The target is 4a-hydroxytetrahydrobiopterin dehydratase from Anaerolineaceae, possibly a single domain of it.

Target sequence: MSQWERVENVPFNDPKEGYLKTLTILPGLGMEIWKTREIANLILARKNMGDHSIQCNIMFNFNNTVSISMDSEVDDERTLDELASKILAAISG

Starting antibody Fv, each chain numbered sequentially: VH: EVQLVQSGAEVKKPGESLKISCKASGYTFTIDIIGWVRQMPGKGLEWMGIITRGISDTRYSPSFQGQVTISADKSISTAYLQWSSLKASDTAMYYCARFDGGIIPFAYWGQGTLVTVSS VL: DIQMTQSPSSLSASVGDRVTITCQASQDIDHFLNWYQQKPGKAPKLLIYDAENLQTGVPSRFSGSGSGTDFTLTISSLQPEDIATYYCQQDGSREGLTFGQGTKVEIK

Here is the predicted structure of the unmutated complex.
């Protein structure tokens, strides 16, 4: 089981903006949004890998950062880092 | 095992300051959210606010915005609830509660801190 | 703001009875509804999350159902240790984590 976490700066002064943008982006990255916690600007998503999934939690903070955590039973940390980088690039682009 | 241990009961007078604590143990991801809940004597539960401890990011219920300060000290895994000037109407039981990995709000609860404010 | 209304505000039932508590949200909250049990003098304890999912360690006589605005907590066979106040709570709103007013359950 691999776990991966990162906190990164984002160009959103209001975390609601990053939250709403990410809701529209994640499906295009092959990710299913299965729960949100709007009070915390938190998105719970999963990436279907065929025979398993990667759980991904994305939270937009009031200090202009995003917290991303990922959990997988089978994927190594490099695979998780690559997915996180794609998400971050899409959020910022 | 996730465990939340709160500071002990307090007896205070109106106008005094107070800071109560909630120490959390057990593993969570970086998304580590603690909330505070008030229960006035004989009344129901009211959420007060939440904090993400690792980055001290806070959000308050509208009813409590400006009335209390929620803070954290990541180095000792502790969240705080603080009043600058207590009122008799602040007499209540105060609970801290922790999200389960961001999935379930208030999945784990502290034992409560009774705050009594009286002349 | 989302308002949460529980019914009844209190009830008395015999050991072995089926107990039903309802919770109504003022607007659609999909399945984002949790149930808590608070025994006298104790902290609340999570029973059900996301309307129907039983929390680990909670007895199977507890179940939840519903979606949208109308939700139900059921105790299939009431036990003496189930004397408590039960709260619903919504988490489907940006505005907060609103609790219902509670339902007090007593044994006859």

All structures and binding outcomes here are computed predictions, and none has been measured.

What does heavy-chain G101F/I104L do to the starting design, our first parent? In CDR-H3, the G101 backbone hydrogen-bonds to target N57, and I104 grazes target R37.

Prediction: Binding is essentially unchanged, so the parent stays. F101 keeps the backbone bond and packs on target N57 and S69, while L104 still only grazes R37. Losses elsewhere, including heavy-chain I103 against target L44, may offset the new packing.

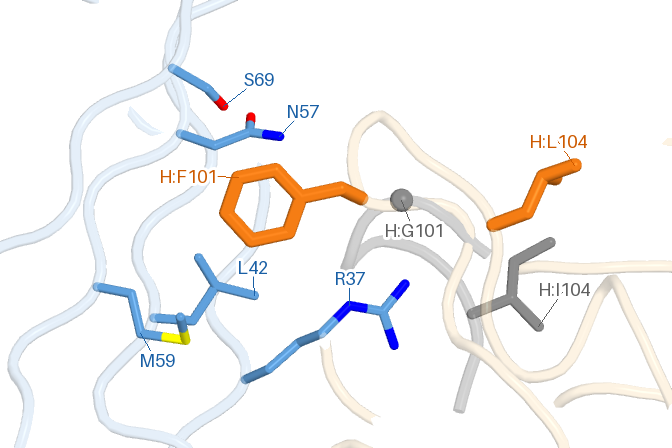
Heavy-chain G101F/I104L near target R37, L42, N57, M59 and S69, with old side chains gray, new ones orange and target residues blue. Each close-up shows one of several predicted models, with close polar atoms joined by dashes; a bond that most other predictions lack is treated as absent in the text.

How does heavy-chain T30I/P105V compare? T30 in CDR-H1 hydrogen-bonds to target E5 and packs against it, and P105 in CDR-H3 rests on target R37.

Prediction: The calculation favors this mutant, which becomes the parent. I30 keeps the packing without the hydrogen bonds, V105 only brushes R37, and heavy-chain I103 gains a backbone bond to target K35. Replacing proline may let the loop settle differently, but neither substitution can be credited alone.

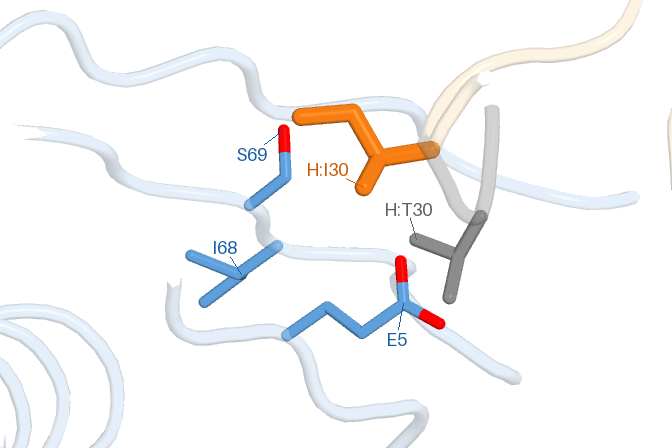
Heavy-chain T30I with target E5, I68 and S69.

What happens with heavy-chain D57W/R59Q in CDR-H2? Both original residues pack on target F62, and R59 also hydrogen-bonds to the backbone of target I39.

Prediction: The pair is predicted to weaken binding and is dropped. W57 lies against target A40 and F62, and Q59 against I39, but the backbone bond is gone. Extra nonpolar contact may be a poor trade for arginine's long reach as a hydrogen-bond donor.

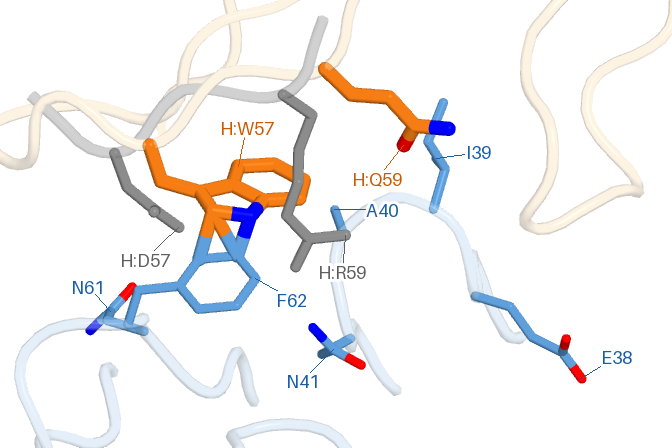
Heavy-chain D57W/R59Q beside target E38, I39, A40, N41, N61 and F62.

What about heavy-chain I103L with light-chain D50F? I103 makes a backbone hydrogen bond to target K35, and D50 in CDR-L2 forms salt bridges with target K35 and R37.

Prediction: Predicted binding is sharply reduced, and the parent is kept. The complex cannot be modelled reliably, so there are no new contacts to read. Putting a phenyl ring in place of an acid beside positive charges is a plausible cause, though the leucine may contribute.

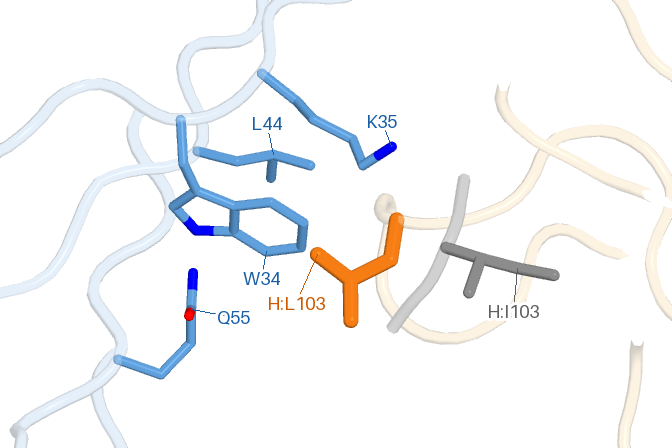
Heavy-chain I103L with target W34, K35, L44 and Q55.

How does heavy-chain F29S with light-chain F32Y fare? F29 in CDR-H1 has no consistent target contact in this parent, and F32 in CDR-L1 skims target K35, T36 and R37.

Prediction: This mutant is predicted to strengthen binding and takes over as parent. S29 hydrogen-bonds to target E5, while Y32 packs on K35 and bonds to the T36 backbone. Light-chain D91 also gains a backbone bond to R37. The added hydroxyls suit these polar partners, but their separate contributions are unknown.

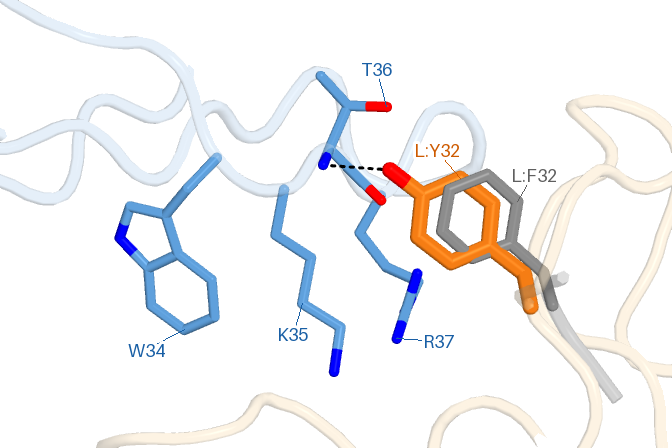
Light-chain F32Y alongside target W34, K35, T36 and R37.

What follows from heavy-chain I50R with light-chain G92Y? I50 in CDR-H2 packs on target I39, while G92 in CDR-L3 makes no regular contact.

Prediction: The calculation disfavors the pair, and it is set aside. R50 bonds to the I39 backbone instead of packing on the residue, and Y92 hardly reaches target E38. Heavy-chain R59 also stops packing on I39, and light-chain D91 loses its backbone bond to target R37. The hydrophobic I39 side chain probably prefers a nonpolar neighbor.

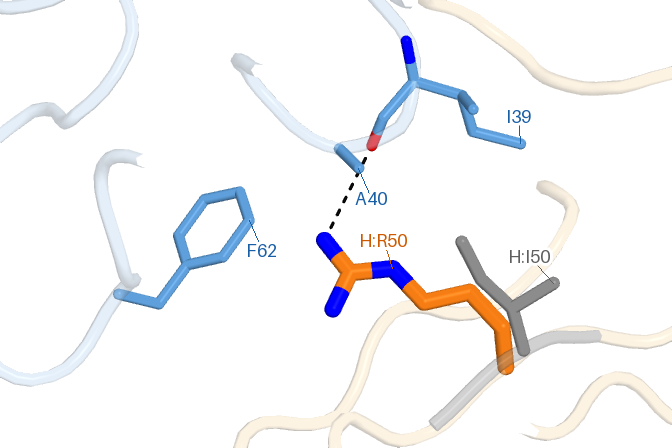
Heavy-chain I50R near target I39, A40 and F62.

What is the effect of light-chain L97W? This CDR-L3 leucine also packs on target I39.

Prediction: Binding comes out about the same, and L97 is retained. Tryptophan packs on I39 too, which suggests that the position accepts a larger hydrophobic group without profiting from it.

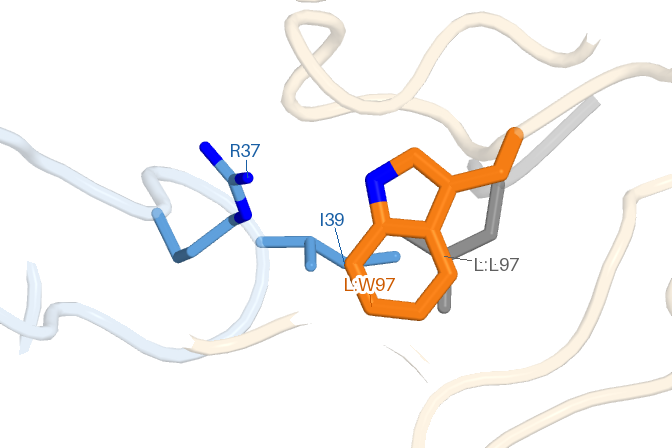
Light-chain L97W with target R37 and I39.

Where does heavy-chain T28V with light-chain D50E lead? T28 in CDR-H1 barely meets target E5, and D50 forms a salt bridge with target K35.

Prediction: Predicted binding is reduced, leaving the parent in place. V28 makes no lasting contact. E50 keeps the salt bridge, but light-chain Y32 loses its hold on target K35 and T36, and light-chain D91 its backbone bond to target R37. The longer acid may disturb its neighbors, although the valine cannot be excluded as a cause.

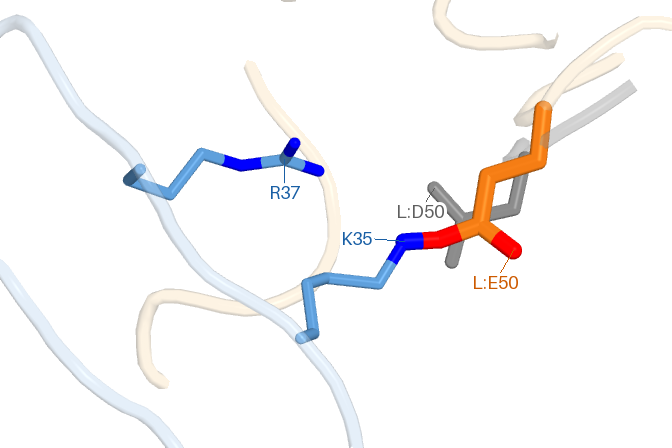
Light-chain D50E beside target K35 and R37.

And light-chain D50N alone? This replaces the aspartate paired with target K35 by a neutral amide of similar size.

Prediction: The substitution is predicted to diminish binding and is not kept. The salt bridge becomes a hydrogen bond, and light-chain D91 loses its packing and backbone bond with target R37. Charge appears to matter here, and the glutamate mutant hints that length does too.

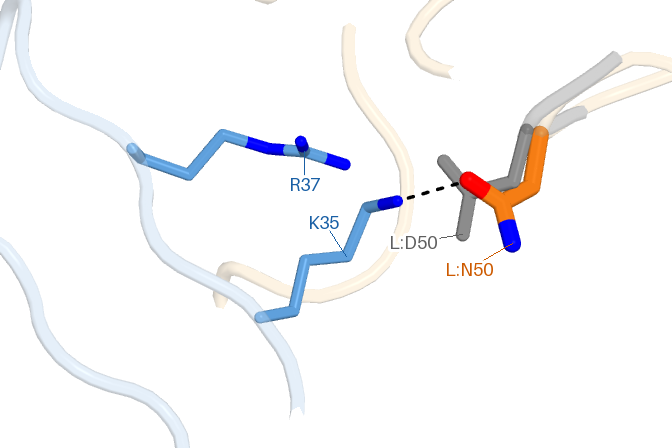
Light-chain D50N next to target K35 and R37.

How does heavy-chain I50L with light-chain D91W perform? I50 packs on target I39. D91 in CDR-L3 engages target R37 through a salt bridge, packing and a backbone hydrogen bond.

Prediction: This mutant is disfavored by the calculation, so the parent stands. W91 keeps only the packing. L50 scarcely touches I39, and heavy-chain W47 and R59 lose their packing there as well. Either the missing acid or the looser fit around I39 could be responsible.

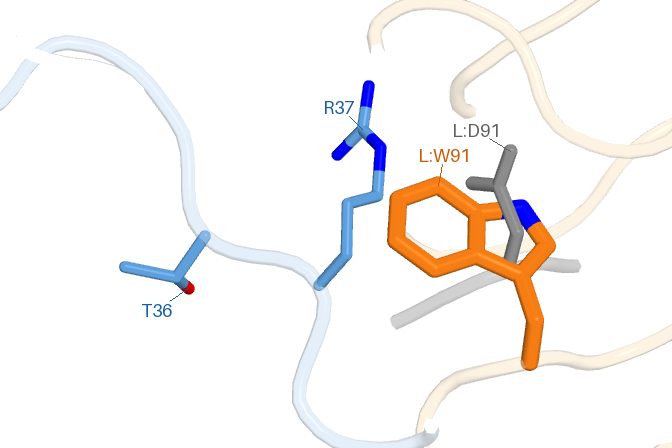
Light-chain D91W with target T36 and R37.

What comes of heavy-chain I30Y with light-chain R94Y? I30 now packs on target E5, R6 and S67, with a backbone bond to E5. R94 in CDR-L3 packs on target K16 and E38, forms a salt bridge with E38, and hydrogen-bonds to the E38 backbone and target N41, though its charge sits near that of K16.

Prediction: The substitutions are predicted to weaken binding and are discarded. Y30 retains only packing on E5. Y94 still lies against K16 and E38 and bonds to E38 through its own backbone, but the salt bridge and N41 bond disappear. Relief from charge repulsion apparently fails to cover the combined losses.

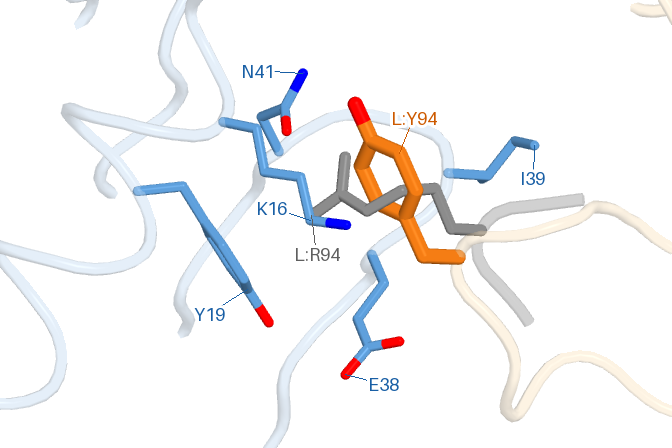
Light-chain R94Y among target K16, Y19, E38, I39 and N41.

What does heavy-chain G102S with light-chain R94S do? G102 in CDR-H3 lightly touches target L44, while R94 has its network with target K16, E38 and N41.

Prediction: Predicted binding is greatly reduced, and neither substitution is adopted. S102 only skims target W34 and L44, and S94 merely packs on E38. Light-chain Y32 and D91 also lose hydrogen bonds to target T36 and R37. Serine is probably too short to stand in for arginine, though losing glycine's flexibility could add to the cost.

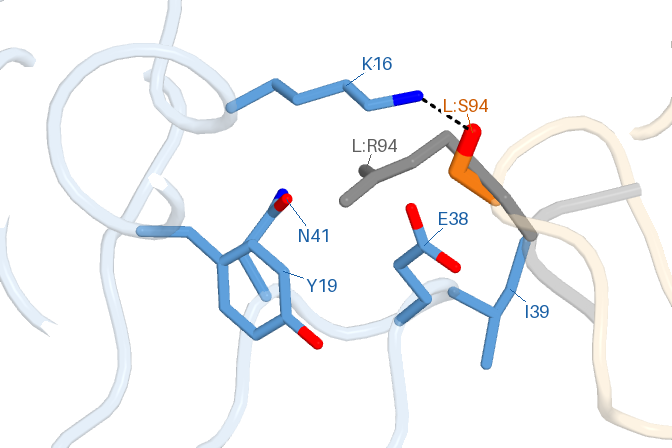
Light-chain R94S among target K16, Y19, E38, I39 and N41.

How does light-chain Y32P compare with the parent? Y32 packs on target K35 and hydrogen-bonds to the backbone of target T36.

Prediction: Binding is about unchanged, and the tyrosine stays. Proline makes no steady contact with the target, so the contacts do not explain this result. The tyrosine's interactions seem dispensable, a caution against crediting it with the earlier gain.

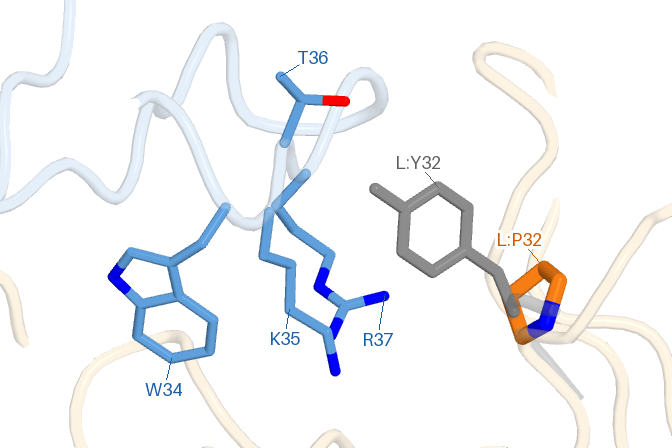
Light-chain Y32P with target W34, K35, T36 and R37.

What about heavy-chain T52V? T52 in CDR-H2 packs on target M59, and the substitution swaps its hydroxyl for a methyl group.

Prediction: Valine is predicted to boost binding, and this mutant becomes the parent. V52 still packs on M59, and a nonpolar group of the same shape probably suits methionine better. Heavy-chain D57 gains a bond to the backbone of target F62, but that bond also appears in disfavored mutants and is a weak explanation.

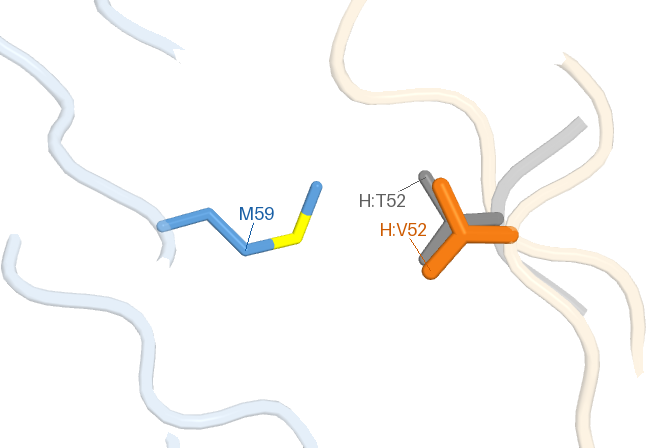
Heavy-chain T52V against target M59.

What results from heavy-chain I104L with light-chain R94S? I104 only brushes target R37, and R94 still engages target K16, E38 and N41.

Prediction: The calculation strongly disfavors this mutant, and the parent is retained. L104 now packs on target K35, R37, L42 and L44 and makes a backbone bond to R37. S94 again keeps only packing on E38, and light-chain Y32, D91 and L97 all lose contacts. Both mutants carrying R94S fall steeply, which points to the missing arginine.

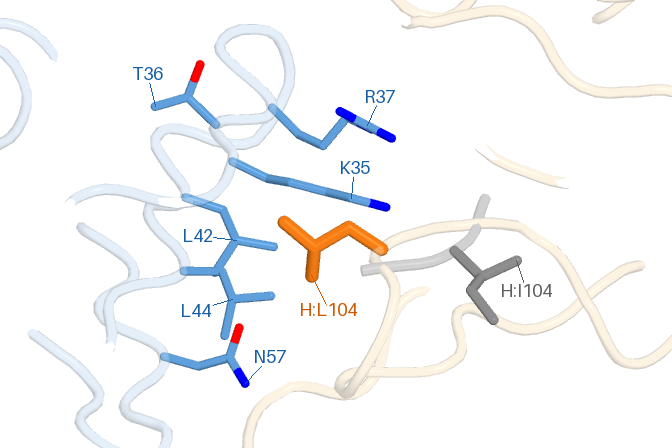
Heavy-chain I104L with target K35, T36, R37, L42, L44 and N57, the old binder superimposed on the new pose.

What does heavy-chain I104L do alone? The isoleucine's only contact is that light touch on target R37.

Prediction: Predicted binding is reduced, so I104 stays. L104 makes the same broad contacts, but light-chain Y32 loses its packing on target K35 and light-chain D91 its backbone bond to R37. The loop may be shifting at the light chain's expense, which did not show when I104L accompanied G101F in the starting design. The drop is smaller than with R94S included, supporting a separate cost for losing the arginine.

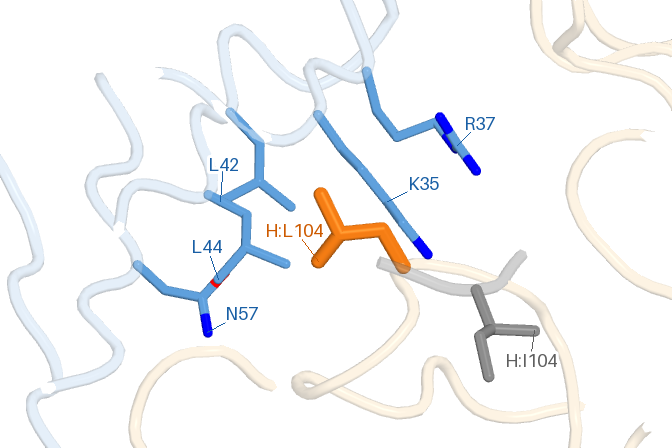
Heavy-chain I104L with target K35, R37, L42, L44 and N57, the old binder superimposed on the new pose.

The best design carries heavy-chain F29S/T30I/T52V/P105V and light-chain F32Y. Its predicted binding is greatly improved over the start, and its interface is modelled with confidence.

Final sequence: VH: EVQLVQSGAEVKKPGESLKISCKASGYTSIIDIIGWVRQMPGKGLEWMGIIVRGISDTRYSPSFQGQVTISADKSISTAYLQWSSLKASDTAMYYCARFDGGIIVFAYWGQGTLVTVSS VL: DIQMTQSPSSLSASVGDRVTITCQASQDIDHYLNWYQQKPGKAPKLLIYDAENLQTGVPSRFSGSGSGTDFTLTISSLQPEDIATYYCQQDGSREGLTFGQGTKVEIK

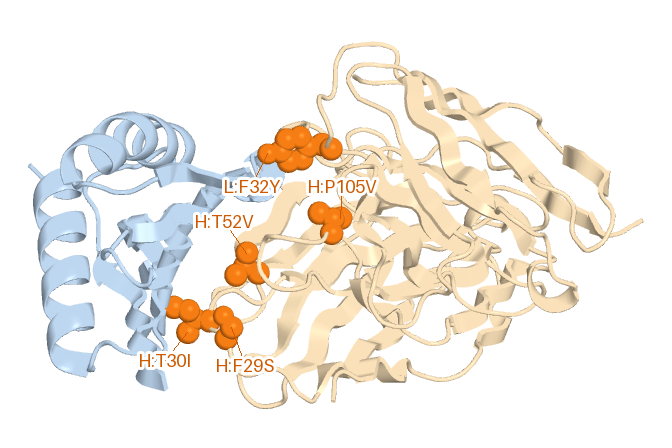
The final complex, with the target pale blue, the binder pale orange and side chains that differ from the start as orange spheres.

The predictions favor charged partners along the target's K35 to E38 stretch: aspartate at light-chain 50 for K35, aspartate at light-chain 91 for R37, and arginine at light-chain 94 for E38 and N41. The support is most direct for light-chain D50 and R94, since D91 was changed only in a pair. Heavy-chain G102 and I103 add backbone bonds along this stretch, while heavy-chain F99 and V105 pack on R37.

Elsewhere, the models favor nonpolar packing. Heavy-chain V52 and I31 meet target M59, heavy-chain I30 covers target E5, R6 and S67, and heavy-chain W47 and I50 join light-chain L97 around target I39, whose backbone bonds to heavy-chain R59. Light-chain 32 and 97 appear tolerant of change.

The predictions argue against neutralizing the charged light-chain residues, loosening the packing around target I39, or adding CDR-H3 contacts at the expense of existing ones. Every mutant that loses the backbone bond from light-chain D91 to target R37 is disfavored by the calculation, even when it gains contacts elsewhere.